The surface covered by the binder was made of helices and an adjoining loop, with small and branched nonpolar side chains lying among charged ones. It belonged to a bacterial DUF1844 domain-containing protein, and the binder was a nanobody of 112 residues. All structures and binding outcomes described here came from computation, and none was measured.

Target sequence: MNRPLDLRDLVALLVTQALVALGELPDPRSNQQQMDLDAARLAIDLLDVLEQRTRAARSDEEERILLGSLAELRLAYVRVRDAASSAPQPSEGMRG

Starting nanobody: EVQLVESGGGLVQAGGSLRLSCVASGISLGDGINAWYRQPPGNERDWVATIFGILIPYADSVKGRFTVSRDNAKNTLYLQMNSLEPEDTATYYCWDRPNAIWGQGTLVTVSS

The predicted pose of the binder on its target:
């Protein structure tokens, strides 16, 4: 409240939206864990734009948070995408 | 066994402070995304804060008053709550990804 918003707050907003879209954070207002890879990708693309447009005006801490969050979020995206590709495997009766 | 156990809740007067702990066993918190949620009496569970690498997003309602930290050596997630308001009254839960598990919760009651 007292400090002005800065780049870290914008990164936090976009990362949180991406994590909810990936199903990595539960949405307590929804009765389903719905993955939306397109929404997650959009948030990542917006972070990419933010990274490119702020290179000349970042503190060291802002740079670490932005670059580190992007790297971790891209890894989470790939993990969720790959898990979704194998999600439709049926559970046979022999497996229990 | 994999579990999360919250503690540190209690009754506190408005303007006061509490520090909540969430101790993990059977998993390492440092490998995952951790979050605090809260459920006010008679209401749905709301997001409070997330730890995602070095980024710690907060809900607008708690920003500047609450601080999340993680002590990997103690495998413990903390929530430092300052300037507490009656609207902060809730059961507080920690959550861990990739295990997709919740703790059992710790009740915080803020009186006027």
């Amino acid at each position: 409240m007292n400090r002005p918003l800065d780049l870290r707050d914008l990164v936090a907003l976009l990362v949180t939206q991406a994590l909810v879209a990936l199903g990595e954070l539960p949405d307590p207002r929804s009765n389903q864990q719905q993955m939306d890879l397109d929404a997650a990708r959009l948030a990542i693309d917006l972070l990419d734009v933010l990274e490119q447009r702020t290179r000349a005006a970042r503190s060291d801490e802002e740079e670490r948070i932005l670059l580190g969050s992007l790297a971790e979020l891209r890894l989470a995206y790939v993990r969720v995408r790959d898990a979704a590709s194998s999600a439709p495997q049926p559970s046979e009766g022999m497996r229990g | 066994e994999v579990q999360l156990v919250e503690s540190g809740g209690g009754l506190v007067q408005a303007g006061g402070s509490l520090r909540l702990s969430c101790v993990a066993s059977g998993i390492s918190l440092g490998d995952g995304i951790n979050a605090w949620y809260r459920q006010p009496p008679g209401n749905e569970r709301d997001w409070v804060a997330t730890i995602f690498g070095i980024l710690i997003p907060y809900a607008d309602s708690v920003k500047g008053r609450f601080t999340v930290s993680r002590d990997n050596a103690k495998n413990t997630l903390y929530l430092q709550m300052n300037s507490l308001e009656p609207e902060d009254t809730a059961t507080y839960y920690c959550w861990d990804r990739p295990n997709a598990i919740w703790g059992q919760g710790t009740l915080v009651t803020v009186s006027s």

Numbering runs sequentially along each chain, not by an antibody scheme. Each mutant was made from the running best, initially the starting nanobody, and compared with it.

The first replacement, I33L, altered a residue in the binder's CDR1 loop that rested against target Glu24. Computed binding went up, and the mutant became the running best. Leu33 lay against target Leu19 instead, suggesting that moving the side chain's branch point let it reach a more hydrophobic partner.

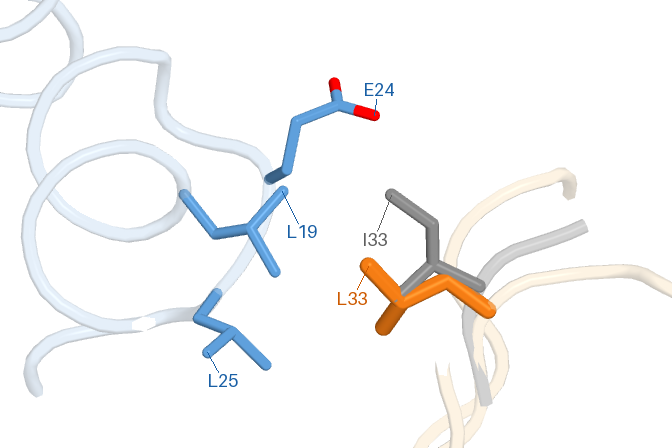
I33L is shown near target Leu19, Glu24 and Leu25, with the old side chain gray, the new one orange and target residues blue. Only one of the repeated predictions is pictured each time, with dashes for its possible hydrogen bonds; some don't hold up in repeat predictions, and the text doesn't count them.

In CDR3, R97W replaced an arginine that lay along target Glu24 and formed a salt bridge with it. Predicted affinity was far lower. The mutant could not be placed reliably on the target, but losing the charge pair was a plausible cause.

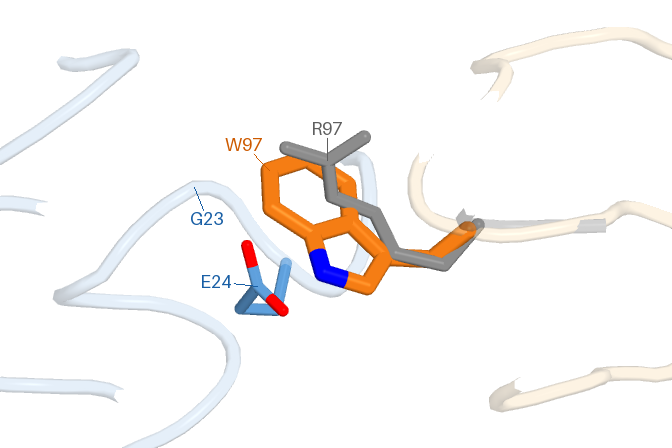
R97W is laid onto the earlier design's pose beside target Gly23 and Glu24.

R97P exchanged the same partner of target Glu24 for proline. This mutant was a far poorer predicted binder. Pro97 still touched Glu24, in a different pose, but could not pair with its carboxylate, so contact alone seemed insufficient.

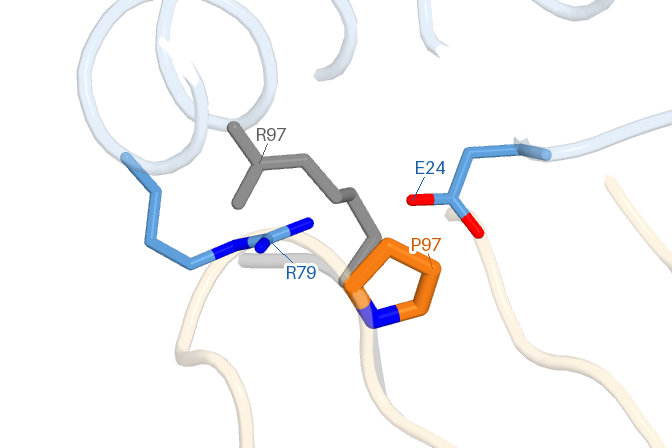
R97P appears with target Glu24 and Arg79, the old binder laid onto the new pose.

L33P and I54Y together changed the leucine on target Leu19 and a CDR2 isoleucine on target Arg64 and Ile65. Computed binding fell sharply, and no dependable arrangement emerged. Proline may have distorted CDR1, or tyrosine may have crowded the target helix; the effects could not be separated.

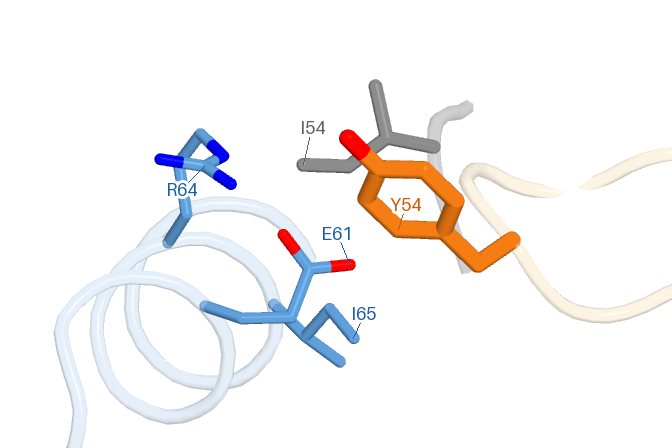
I54Y is shown with target Glu61, Arg64 and Ile65.

Binder Leu55, in CDR2, sat among target Val11, Ala12, Val15 and Ile65. The replacement L55R was predicted to weaken binding greatly. The geometry of the complex was left uncertain, although this nonpolar patch would presumably offer little compensation for stripping water from a charged group.

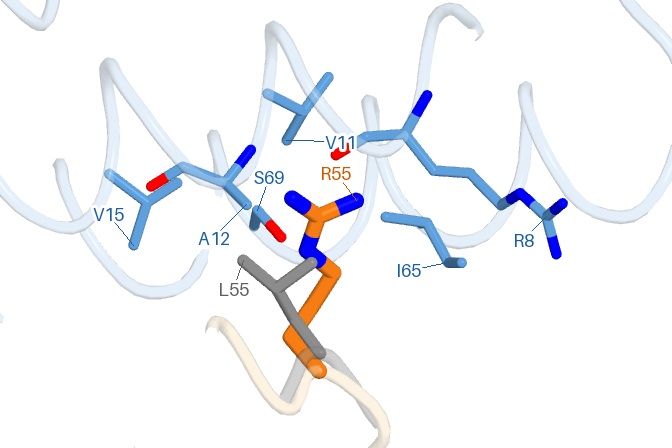
L55R is laid onto the earlier design's pose among target Arg8, Val11, Ala12, Val15, Ile65 and Ser69.

W95V replaced a CDR3 tryptophan that touched target Pro26 and hydrogen-bonded to the backbone of Glu24. It was predicted to destabilize the complex severely, and no trustworthy pose was found. Valine has neither a broad ring nor a side-chain hydrogen-bond donor, and either loss could have mattered.

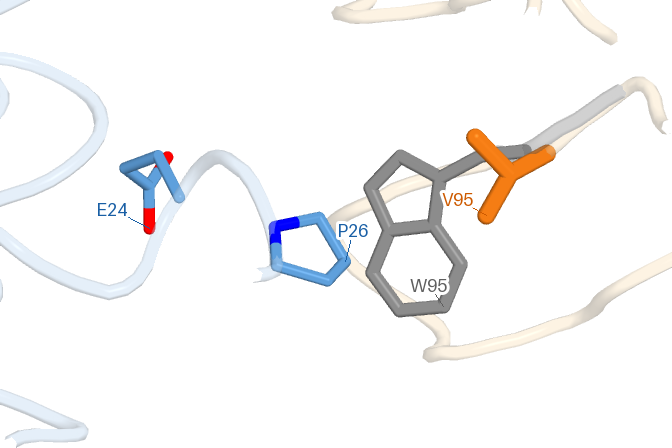
W95V is laid onto the earlier design's pose next to target Glu24 and Pro26.

L55P put proline in place of the leucine contacting target Val11, Ala12, Val15 and Ile65. Predicted affinity was much lower, with the binding mode unresolved. Proline is shorter and restricts the backbone, so it may have uncovered the patch or bent CDR2.

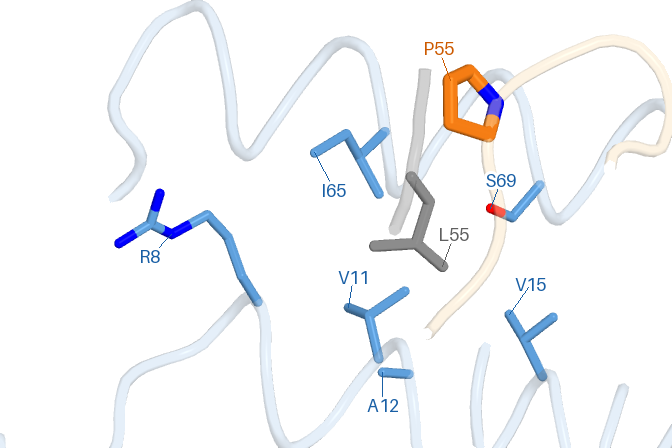
L55P is shown among target Arg8, Val11, Ala12, Val15, Ile65 and Ser69.

Another mutant combined L55F, on that same nonpolar patch, with R97N, at the salt bridge to target Glu24. Computed binding went down steeply. Phe55 kept all of leucine's partners, Asn97 touched and hydrogen-bonded to Glu24, and binder Leu33 gained contact with target Leu25. The missing charge pair was the likelier cause, although neither replacement was tested alone.

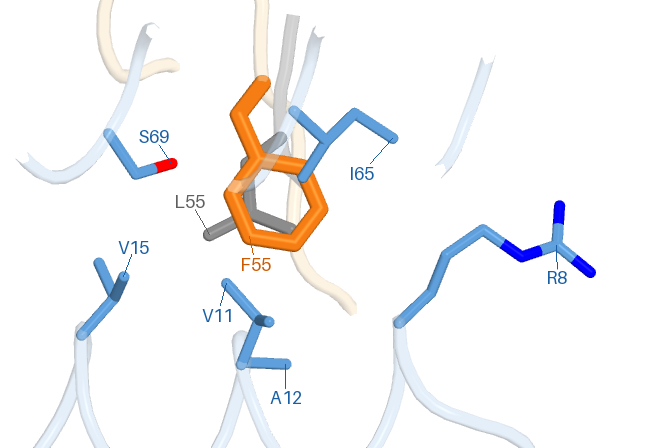
L55F appears with target Arg8, Val11, Ala12, Val15, Ile65 and Ser69.

T50W and I54F enlarged two CDR2 residues: a threonine that only grazed target Leu19 and Leu25, and the isoleucine against Arg64 and Ile65. The result was a much poorer predicted binder with no credible placement. One or both rings may have needed more room than the interface offered.

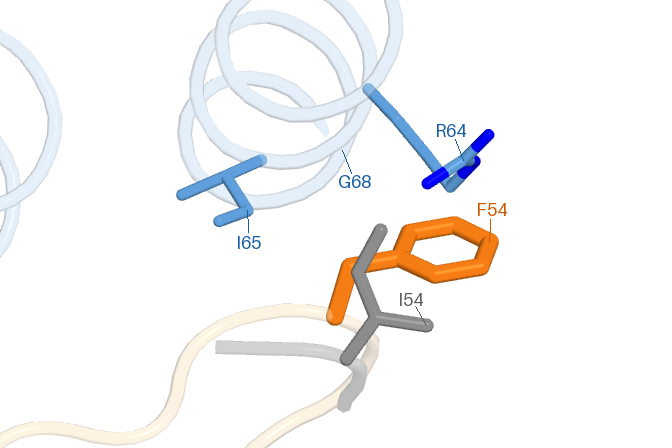
I54F is shown beside target Arg64, Ile65 and Gly68.

L55E changed the leucine on the patch around target Val15, while the accompanying W95F changed the tryptophan at target Glu24 and Pro26. Together they were predicted to weaken binding greatly. Without a reliable structure, a buried carboxylate and the loss of tryptophan's hydrogen bond both remained possible explanations.

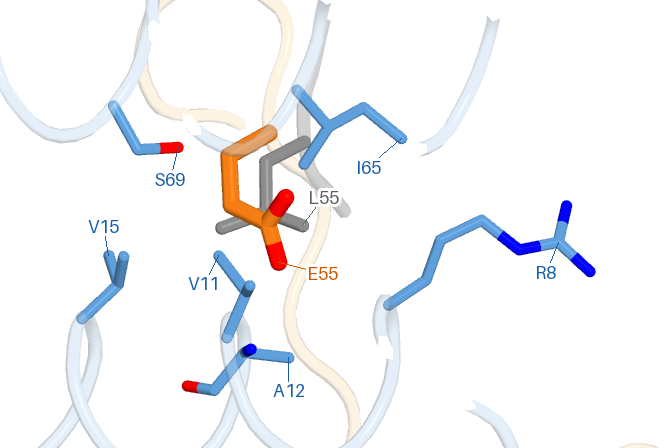
L55E is drawn among target Arg8, Val11, Ala12, Val15, Ile65 and Ser69.

I54V shortened the isoleucine on target Arg64 and Ile65, and P57F, in the same mutant, replaced a CDR2 proline on target Ala12. Predicted affinity was higher, and both replacements joined Leu33 in the running best. The pose shifted, with Val54 retaining Ile65 and Phe57 lying across target Thr16, Leu19 and Leu25. Binder Leu33 added a contact with Glu24, binder Tyr37 and Trp95 left target Pro26, and Tyr37 instead touched and hydrogen-bonded to target Gln33. Burial of nonpolar surface by the new ring may have helped, but its share could not be distinguished from that of Val54.

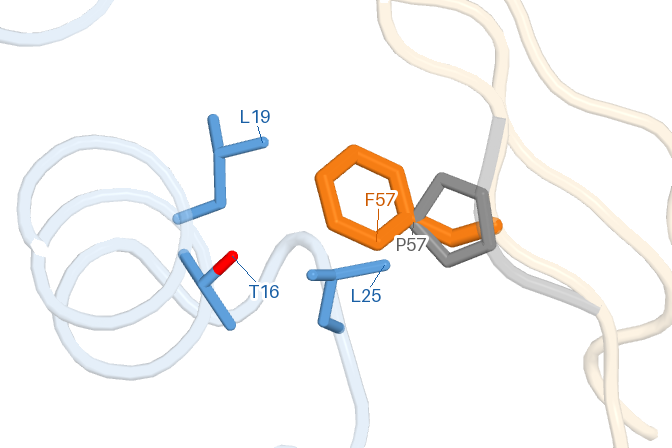
P57F appears with target Thr16, Leu19 and Leu25, the old binder laid onto the new pose.

N34Y altered a CDR1 asparagine that had no persistent contact with the target. Computed binding dropped sharply. Tyr34 found no steady partner either, while binder Tyr37 lost its packing against target Gln33 and binder Trp95 its hydrogen bond to Glu24. The effect was probably indirect, with the larger ring disturbing neighbours within the nanobody.

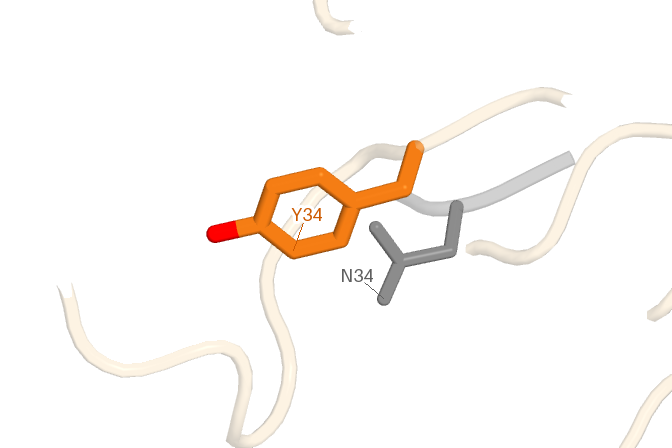
N34Y is shown with no target residue near enough to be drawn.

F52W and F57W enlarged two CDR2 rings, the first touching target Val15, Leu19, Ser69, Glu72 and Leu73, the second Thr16, Leu19 and Leu25. The pair was predicted to destabilize the complex greatly, and the binder's position became uncertain. At least one site apparently had too little space for an indole.

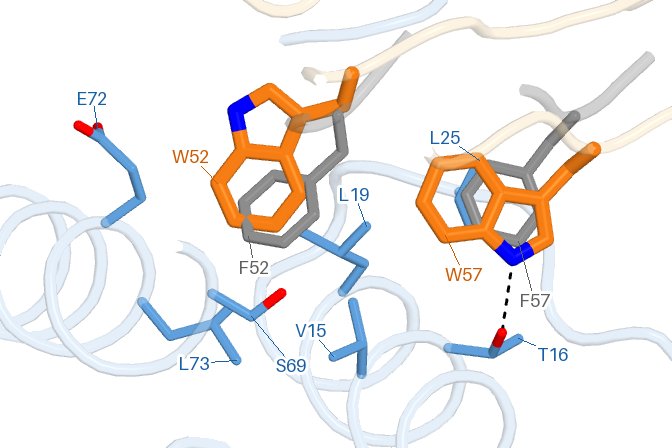
F52W and F57W are shown with target Val15, Thr16, Leu19, Leu25, Ser69, Glu72 and Leu73.

L33F placed a ring where leucine met target Leu19 and Glu24. This mutant was a poorer predicted binder. Phe33 kept both partners and reached target Ala76, but binder Tyr37 no longer packed against Gln33, and the hydrogen bond from binder Trp95 to Glu24 disappeared. The added bulk seemed to gain one contact at the expense of others.

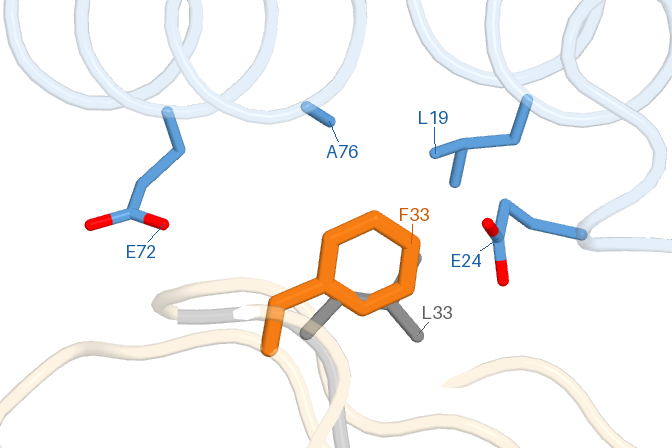
L33F is drawn near target Leu19, Glu24, Glu72 and Ala76.

L33V shortened that same leucine and came with V54Q, at the valine resting on target Ile65. Predicted affinity was lower. Val33 retained target Glu24 but lost Leu19, and Gln54 merely brushed target Glu61, Arg64 and Ile65. Reduced hydrophobic contact at either position could have accounted for the decline.

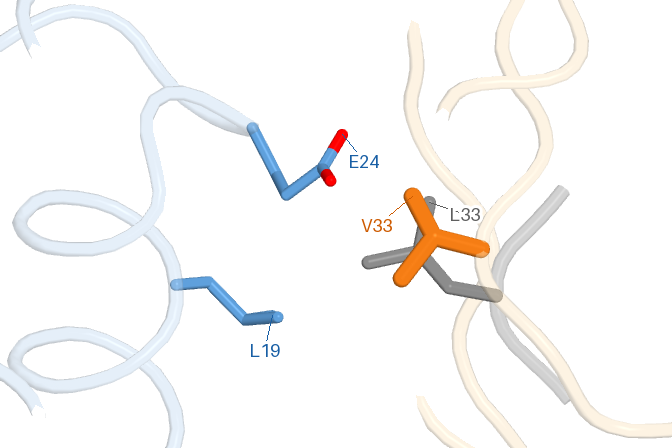
L33V appears beside target Leu19 and Glu24.

G32R and V54Y replaced a CDR1 glycine in glancing contact with target Glu72 and the valine on Ile65. Computed binding went down. Arg32 scarcely met Glu72 and formed no salt bridge, while Tyr54 kept Ile65 and hydrogen-bonded to the backbone of target Arg8. These contacts did not explain the result.

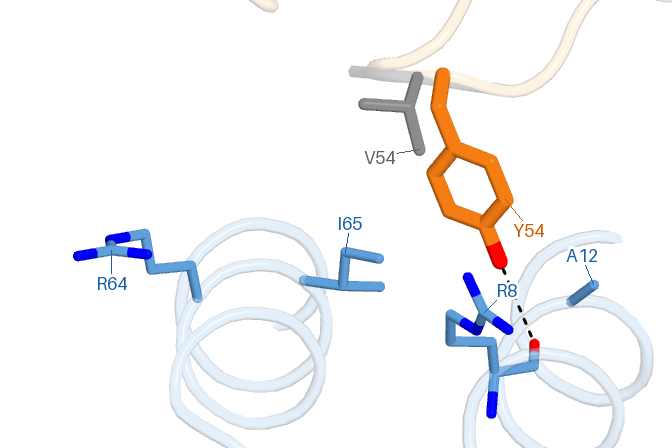
V54Y is shown with target Arg8, Ala12, Arg64 and Ile65.

L55F was then paired with P98K. Binder Leu55 by now touched target Ala12 and Val15, while Pro98, in CDR3, lay against target Leu75 and hydrogen-bonded through its backbone to Arg79. The pair was predicted to strengthen binding greatly and entered the running best. Phe55 covered target Val11 and Ile65 as well as Ala12 and Val15. Lys98 kept the backbone hydrogen bond and lay along Arg79 instead of Leu75, and binder Arg97 lost a contact with target Ala76. Fuller coverage of the nonpolar patch and a less constrained CDR3 were both plausible contributors. The contrast with the earlier L55F mutant cast further suspicion on R97N, although the surrounding design had also changed.

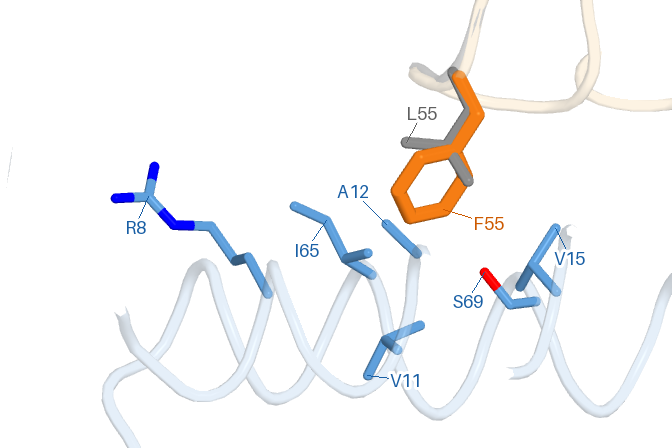
L55F is shown among target Arg8, Val11, Ala12, Val15, Ile65 and Ser69.

That mutant was the best overall. Carrying I33L, I54V, L55F, P57F and P98K, it was a far better predicted binder than the starting nanobody, and its interface was modelled with confidence.

Final nanobody: EVQLVESGGGLVQAGGSLRLSCVASGISLGDGLNAWYRQPPGNERDWVATIFGVFIFYADSVKGRFTVSRDNAKNTLYLQMNSLEPEDTATYYCWDRKNAIWGQGTLVTVSS

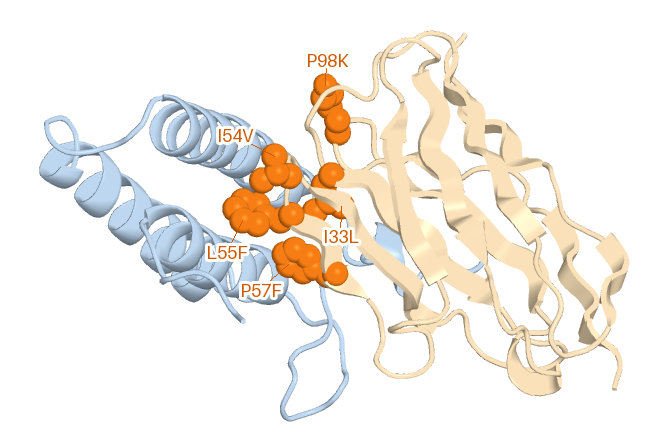
The whole final complex is shown with the target pale blue, the binder pale orange and the side chains that differ from the start as orange spheres.

For this target, the predictions favored a hydrophobic CDR2: Phe52 between target Val15, Leu19 and Leu73, Phe55 over Val11, Ala12, Val15 and Ile65, and Phe57 across Thr16, Leu19 and Leu25, accompanied by a compact Val54. At binder position 33 they favored leucine, which reached target Leu19 without the bulk of a ring. The preferred polar contacts were a salt bridge from binder Arg97 and a hydrogen bond from Trp95, both to target Glu24, alongside hydrogen bonds from binder Tyr37 to Gln33 and from the backbone of Lys98 to Arg79. The predictions disfavored charge or proline at binder position 55, loss of Arg97 or Trp95, phenylalanine at 33 and tyrosine at 34. Tryptophan at 50, 52 or 57 and aromatic rings at 54 also accompanied lower predicted affinity, though only paired replacements tested them.